The site on this XRE family transcriptional regulator from Bacillota posed a mixed chemical problem. Two strands and their connecting loop presented backbone groups in need of hydrogen bonds, charged and amide side chains well suited to water, and nonpolar surface among them.

Target sequence: MSTGENIKRIRKFRGMTQKELGIAIGIGEESASPRMAQYETDNRTPRKEMLHKMAVVLDVDPRNISIPTGYREEDMIYRLLVLEDYFPEMKLERNLQTGDVAINFHNKKLNEFLFTWGVIRGKRAKGLISEEEYWEWKYKLQK

Starting minibinder sequence: NFWFSIEELLKLSEEEAAILFAKVIKKAYDIDPSDPGEIEFGLSLVKEFLEEIGYDFESNEKLIREYFSKQ

Every structure and every effect on binding described here was computed, and none was measured. Residues numbered up to 71 belong to the binder, and all higher numbers to the target.

In the starting design, binder residues F2, F4 and I6 paired through their backbones with target L96, R94 and L92, while W3 lay across both target strands. F4, F21, V24 and F49 gathered around L96, and A28 and Y29 met Q97. Salt bridges joined E7 to K91 and E52 to R94. Each candidate was made from the incumbent, the best design up to that point, and compared with it.

## Candidate 1

F4→L with E52→D gave a poorer predicted binder. F4 had covered L96, and E52 had paired with R94. The smaller side chains may have reached these partners less well, but the complex could not be modelled reliably enough to tell.

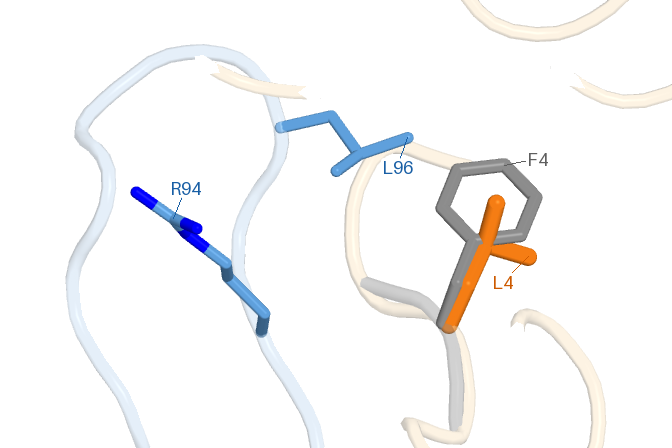
F4→L beside target R94 and L96, with the old side chain gray, the new one orange and target residues blue. These views use one predicted model apiece and draw its polar contacts as dashes; the text counts only contacts that most of the models share.

## Candidate 2

E7→R with V24→L was predicted to weaken binding greatly. Arginine put a positive charge where E7 had attracted K91, and leucine added bulk where V24 had met L96. Repulsion and crowding were both plausible, though no dependable pose emerged.

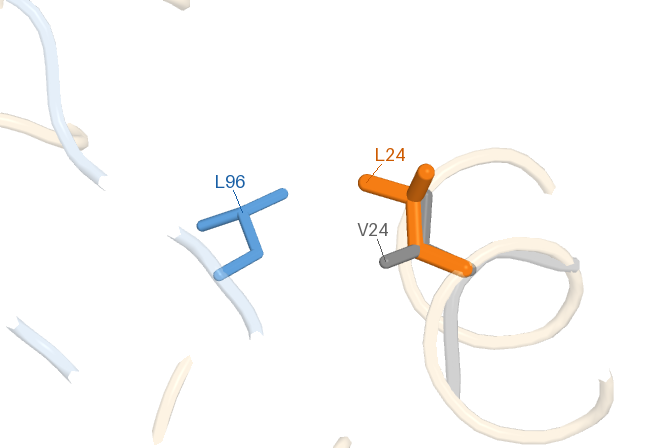
V24→L near target L96, with the variant laid onto the earlier design's pose.

## Candidate 3

The candidate carrying F2→Y and L9→V ranked far lower. F2 had rested against Q97, whereas L9 had only grazed L96. The new binding geometry was uncertain, and the old contacts did not explain so large an effect from an added hydroxyl and a shortened side chain.

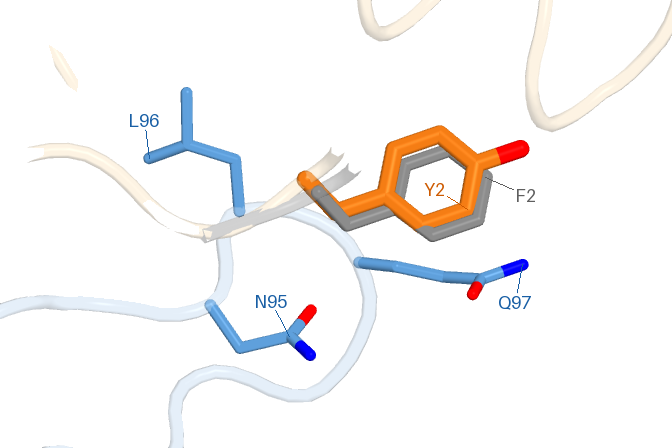
F2→Y beside target N95, L96 and Q97.

## Candidate 4

With W3→R, F4→Q and V24→I, predicted affinity decreased sharply. The broad ring of W3 had covered E93, R94, N95, D100, V101 and A102, while F4 and V24 had flanked L96. Exchanging the aromatic rings for polar chains probably sacrificed buried surface, although the variant could not be placed with confidence.

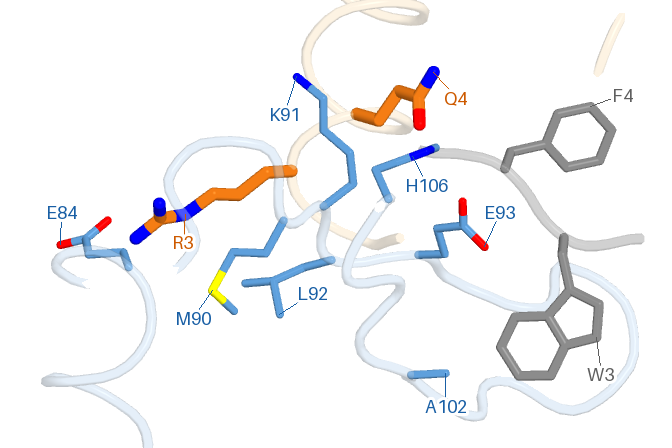
W3→R and F4→Q laid onto the earlier design's pose, with target residues including K91, L92, E93 and A102.

## Candidate 5

F4→G and I25→L together were expected to hurt badly. Glycine offered no side chain to cover L96 and tends to loosen a strand, while I25 had been only marginally in contact. This made position 4 the likelier cause, but there was no trustworthy model to check.

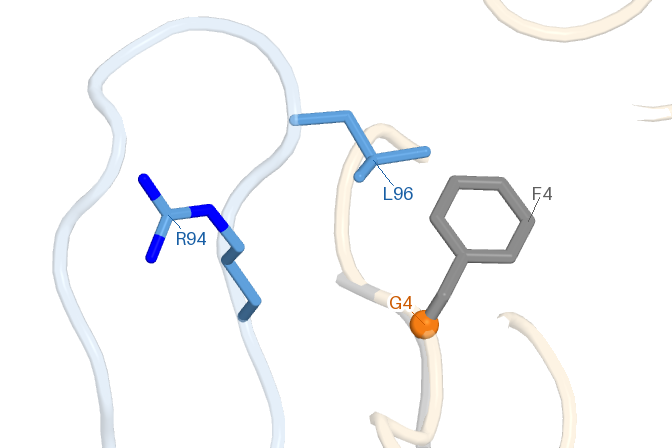
F4→G beside target R94 and L96.

## Candidate 6

S5→P with E48→Y ranked higher and became the incumbent. Y48 hydrogen-bonded to R94 from a position that had made no steady target contact. P5, like the serine, only brushed the target strand. The new bond may have helped, as may proline's stiffening of the backbone.

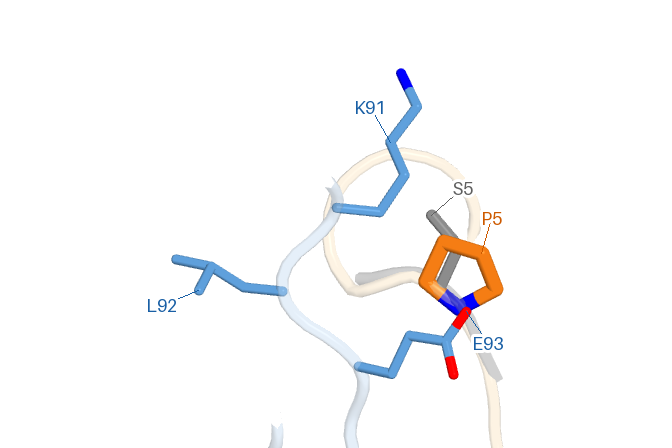
S5→P beside target K91, L92 and E93.

## Candidate 7

F2→N and F49→Q were predicted to strengthen binding, and both were carried forward. N2 kept the backbone pairing with L96 and hydrogen-bonded to Q97, against which phenylalanine had only packed. Q49 still touched L96 and added hydrogen bonds to R94 and the L96 backbone. The amides apparently satisfied polar groups that the rings could not. L9 and L20 also closed on L96 and P5 on E93, while Y48 lost its bond to R94.

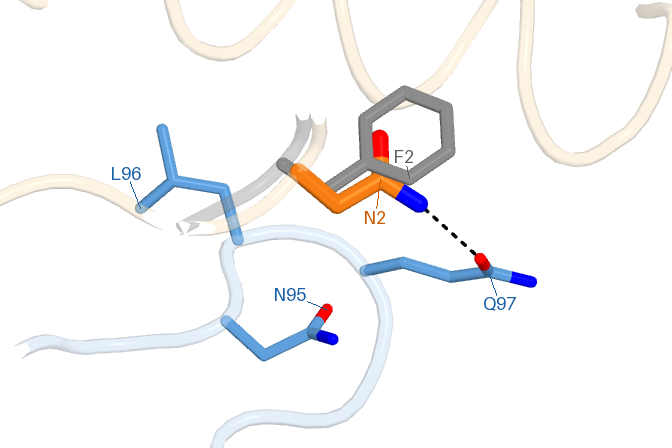
F2→N beside target N95, L96 and Q97.

## Candidate 8

Predicted affinity decreased with F4→V and L20→V. V4 retained the backbone bond to R94 and some packing on L96, but V20 scarcely reached that leucine and F21 lost contact with it. A thinner nonpolar cover around L96 was a plausible cause. A hydrogen bond to Q97 also disappeared at N2, while another appeared at K27.

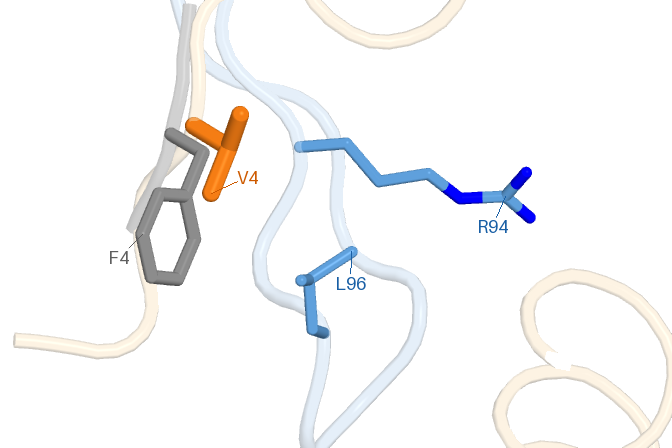
F4→V beside target R94 and L96.

## Candidate 9

I6→E with E52→D produced a much poorer predicted binder. E6 kept the backbone bond to L92 and formed a salt bridge with R94, and D52 preserved the existing bridge. However, position 6 no longer touched V101, and Q49 stopped packing on L96. Placing a charge against nonpolar L92 may have cost more than the added ion pair returned.

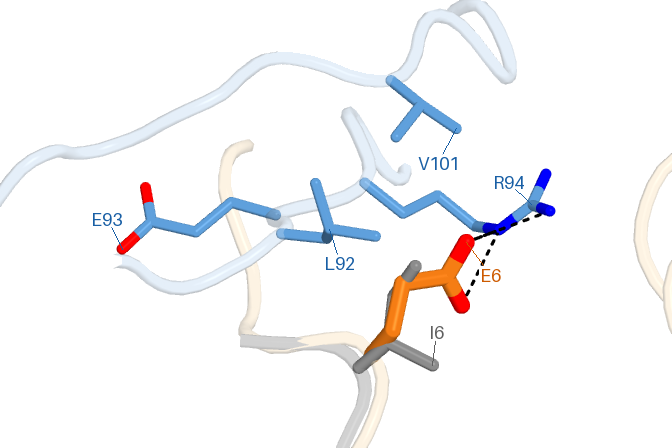
I6→E among target L92, E93, R94 and V101.

## Candidate 10

The pair F4→W and I25→T ranked lower. W4 made the same kinds of contact as F4, and T25 lost isoleucine's faint contact with the target loop. Q49 gave up its bond to R94 and its packing on L96, and Y29 its packing on Q97. The larger ring may have disturbed its neighbours, or threonine may have loosened the binder's second helix.

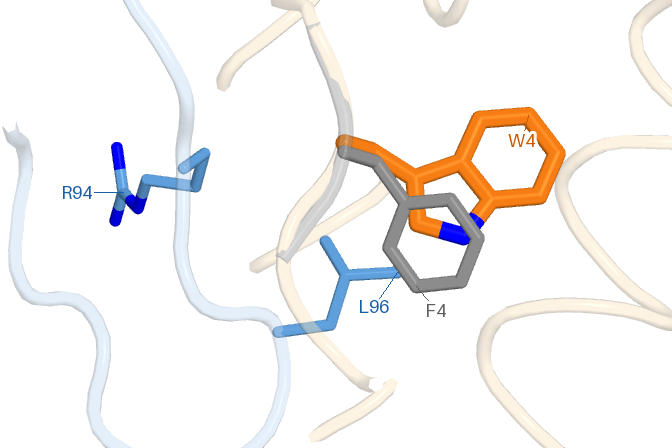
F4→W beside target R94 and L96.

## Candidate 11

W3→V with Y29→H was expected to hurt. Valine reached only E93 and N95, leaving the second target strand without tryptophan's cover. H29 hardly met Q97, whose backbone Y29 had hydrogen-bonded. Both smaller side chains surrendered contacts, so either could have contributed.

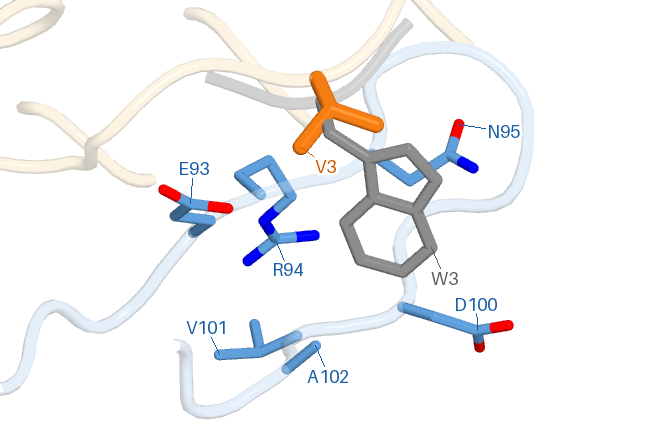
W3→V beside target E93, R94, N95, D100, V101 and A102.

## Candidate 12

Combining W3→H with V24→Y was predicted to weaken binding severely. Histidine offered a smaller, more polar ring for the surface W3 had covered, and tyrosine brought much more bulk beside L96. The placement of this variant was too uncertain to assess either change.

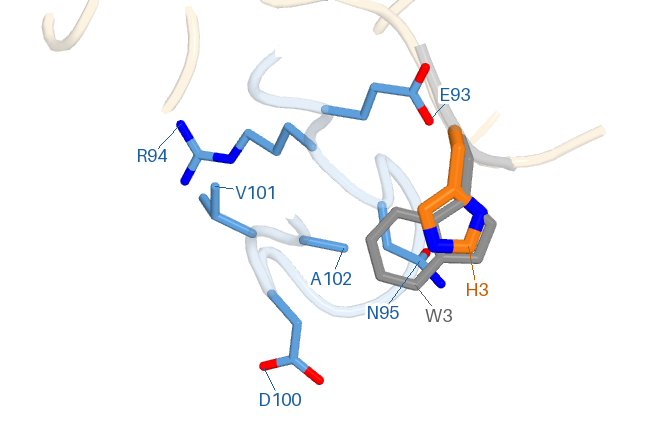
W3→H beside target E93, R94, N95, D100, V101 and A102.

## Candidate 13

F4→M with E52→D gave a better predicted binder, which replaced the incumbent. M4 kept the backbone bond to R94 and the packing on L96, and D52 now packed against R94 as well as pairing with its charge. L9 also reached R94, while V24 and Y29 gained contacts with Q97. Flexible methionine may have let the surfaces settle together. E52→D had also appeared in candidates 1 and 9, so its value probably depended on its surroundings.

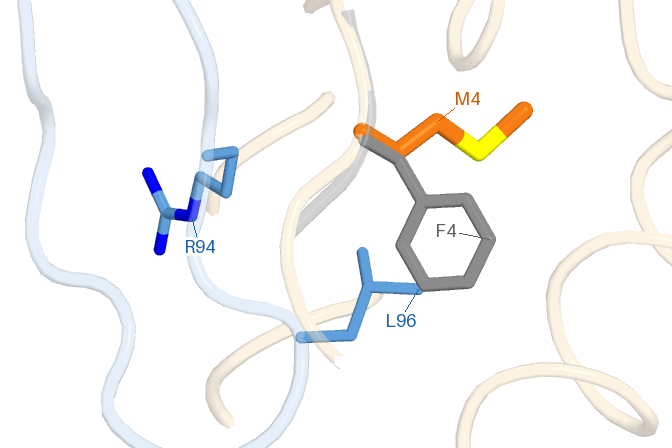
F4→M beside target R94 and L96.

## Candidate 14

D30→G, Q49→H and L50→M left predicted affinity essentially unchanged, and the incumbent stayed. Positions 30 and 50 made no steady target contact before or after. H49 kept the hydrogen bond to R94 but exchanged glutamine's contacts with N95 and L96 for a bond to the Q97 backbone and packing on T98. This suggested that position 49 could accept another hydrogen-bonding side chain.

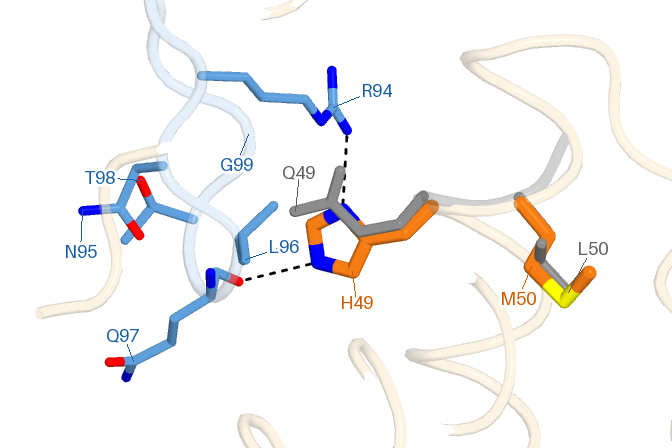
Q49→H and L50→M, with the target segment from R94 to G99.

## Candidate 15

Predicted affinity increased with P5→D, V24→H and A28→G, and all three entered the incumbent. D5 packed on K91 in place of proline's contact with E93, while E7 lost its salt bridge to K91. H24 kept the packing on L96 and hydrogen-bonded to Q97 through its backbone, whereas G28 barely reached Q97. Removing alanine's methyl group may have let the target loop reseat against the helix, but no change was tested alone.

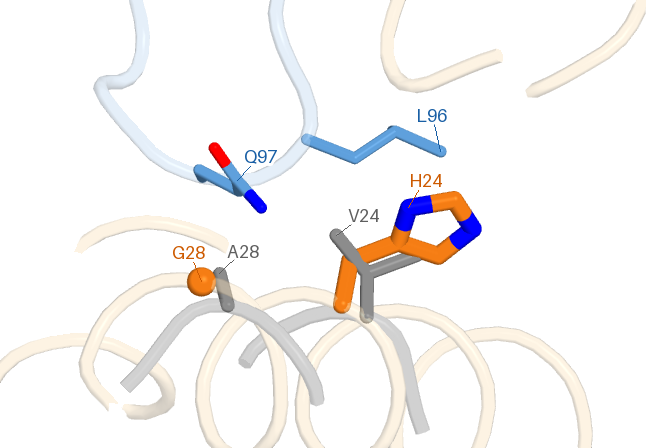
V24→H and A28→G beside target L96 and Q97.

## Candidate 16

I6→E with F21→M ranked lower. As in candidate 9, E6 gained a salt bridge to R94 without a net predicted benefit, again suggesting a cost for charge beside L92. M21 also largely lost phenylalanine's contact with L96, and W3 no longer packed on V101.

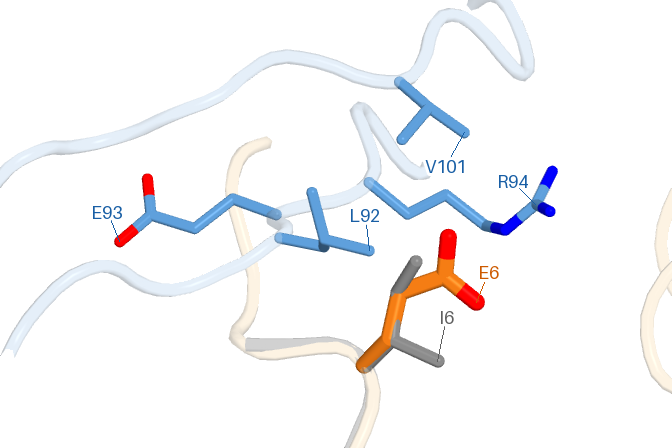
I6→E among target L92, E93, R94 and V101.

## Candidate 17

G28→T, Y29→T and D52→E were together expected to hurt considerably. T28 gained packing and a hydrogen bond with Q97, but T29 drew away from that residue and N2 lost its contacts with it. E52 engaged R94 much as aspartate had. Threonines may have distorted the end of the helix, although the contacts alone did not account for the size of the effect.

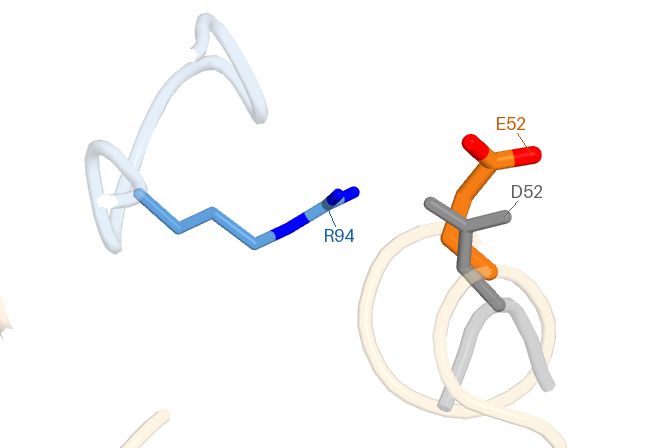
D52→E beside target R94.

## Candidate 18

L9→R with L20→R made a far poorer predicted binder. L9 had packed on R94 and L20 on L96, so the changes brought positive charge next to an arginine and a leucine. Repulsion and the cost of burying charge were reasonable suspects, but no convincing complex was obtained.

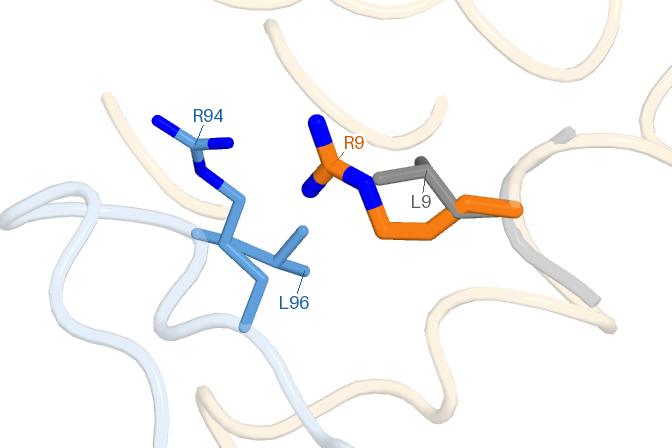
L9→R beside target R94 and L96.

## The final design

Candidate 15 was the best overall, ranking far higher than the start, with a confidently predicted interface. It carried F2→N, F4→M, S5→D, V24→H, A28→G, E48→Y, F49→Q and E52→D.

Final sequence: NNWMDIEELLKLSEEEAAILFAKHIKKGYDIDPSDPGEIEFGLSLVKYQLEDIGYDFESNEKLIREYFSKQ

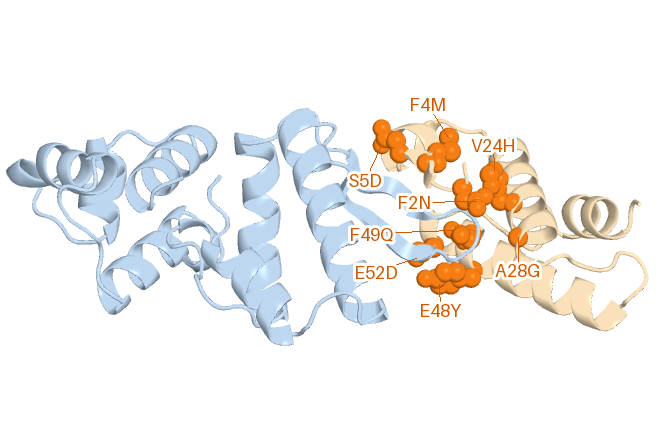
The final complex, with the target pale blue, the binder pale orange and side chains that differ from the start shown as orange spheres.

Because changes always came in groups, the preferences at individual positions remained inferences. The predictions favored a binder that paired its backbone at positions 2, 4 and 6 with target L96, R94 and L92, and laid W3 across both strands. Around L96 they favored flexible, nonpolar M4, together with L20, F21 and H24. I6 and L9 supplied nonpolar packing against R94, whose charge was met by an acid at position 52. The polar rim suited hydrogen-bonding side chains: asparagine at position 2 for Q97, and glutamine or histidine at position 49 for R94 and the loop backbone. G28 and Y29 completed the favored surface beside Q97.

The predictions disfavored candidates that replaced W3, shrank the nonpolar side chains around L96, or put charges at positions 6, 9 or 20. Even an extra salt bridge to R94 did not rescue the candidates that gave up isoleucine at position 6.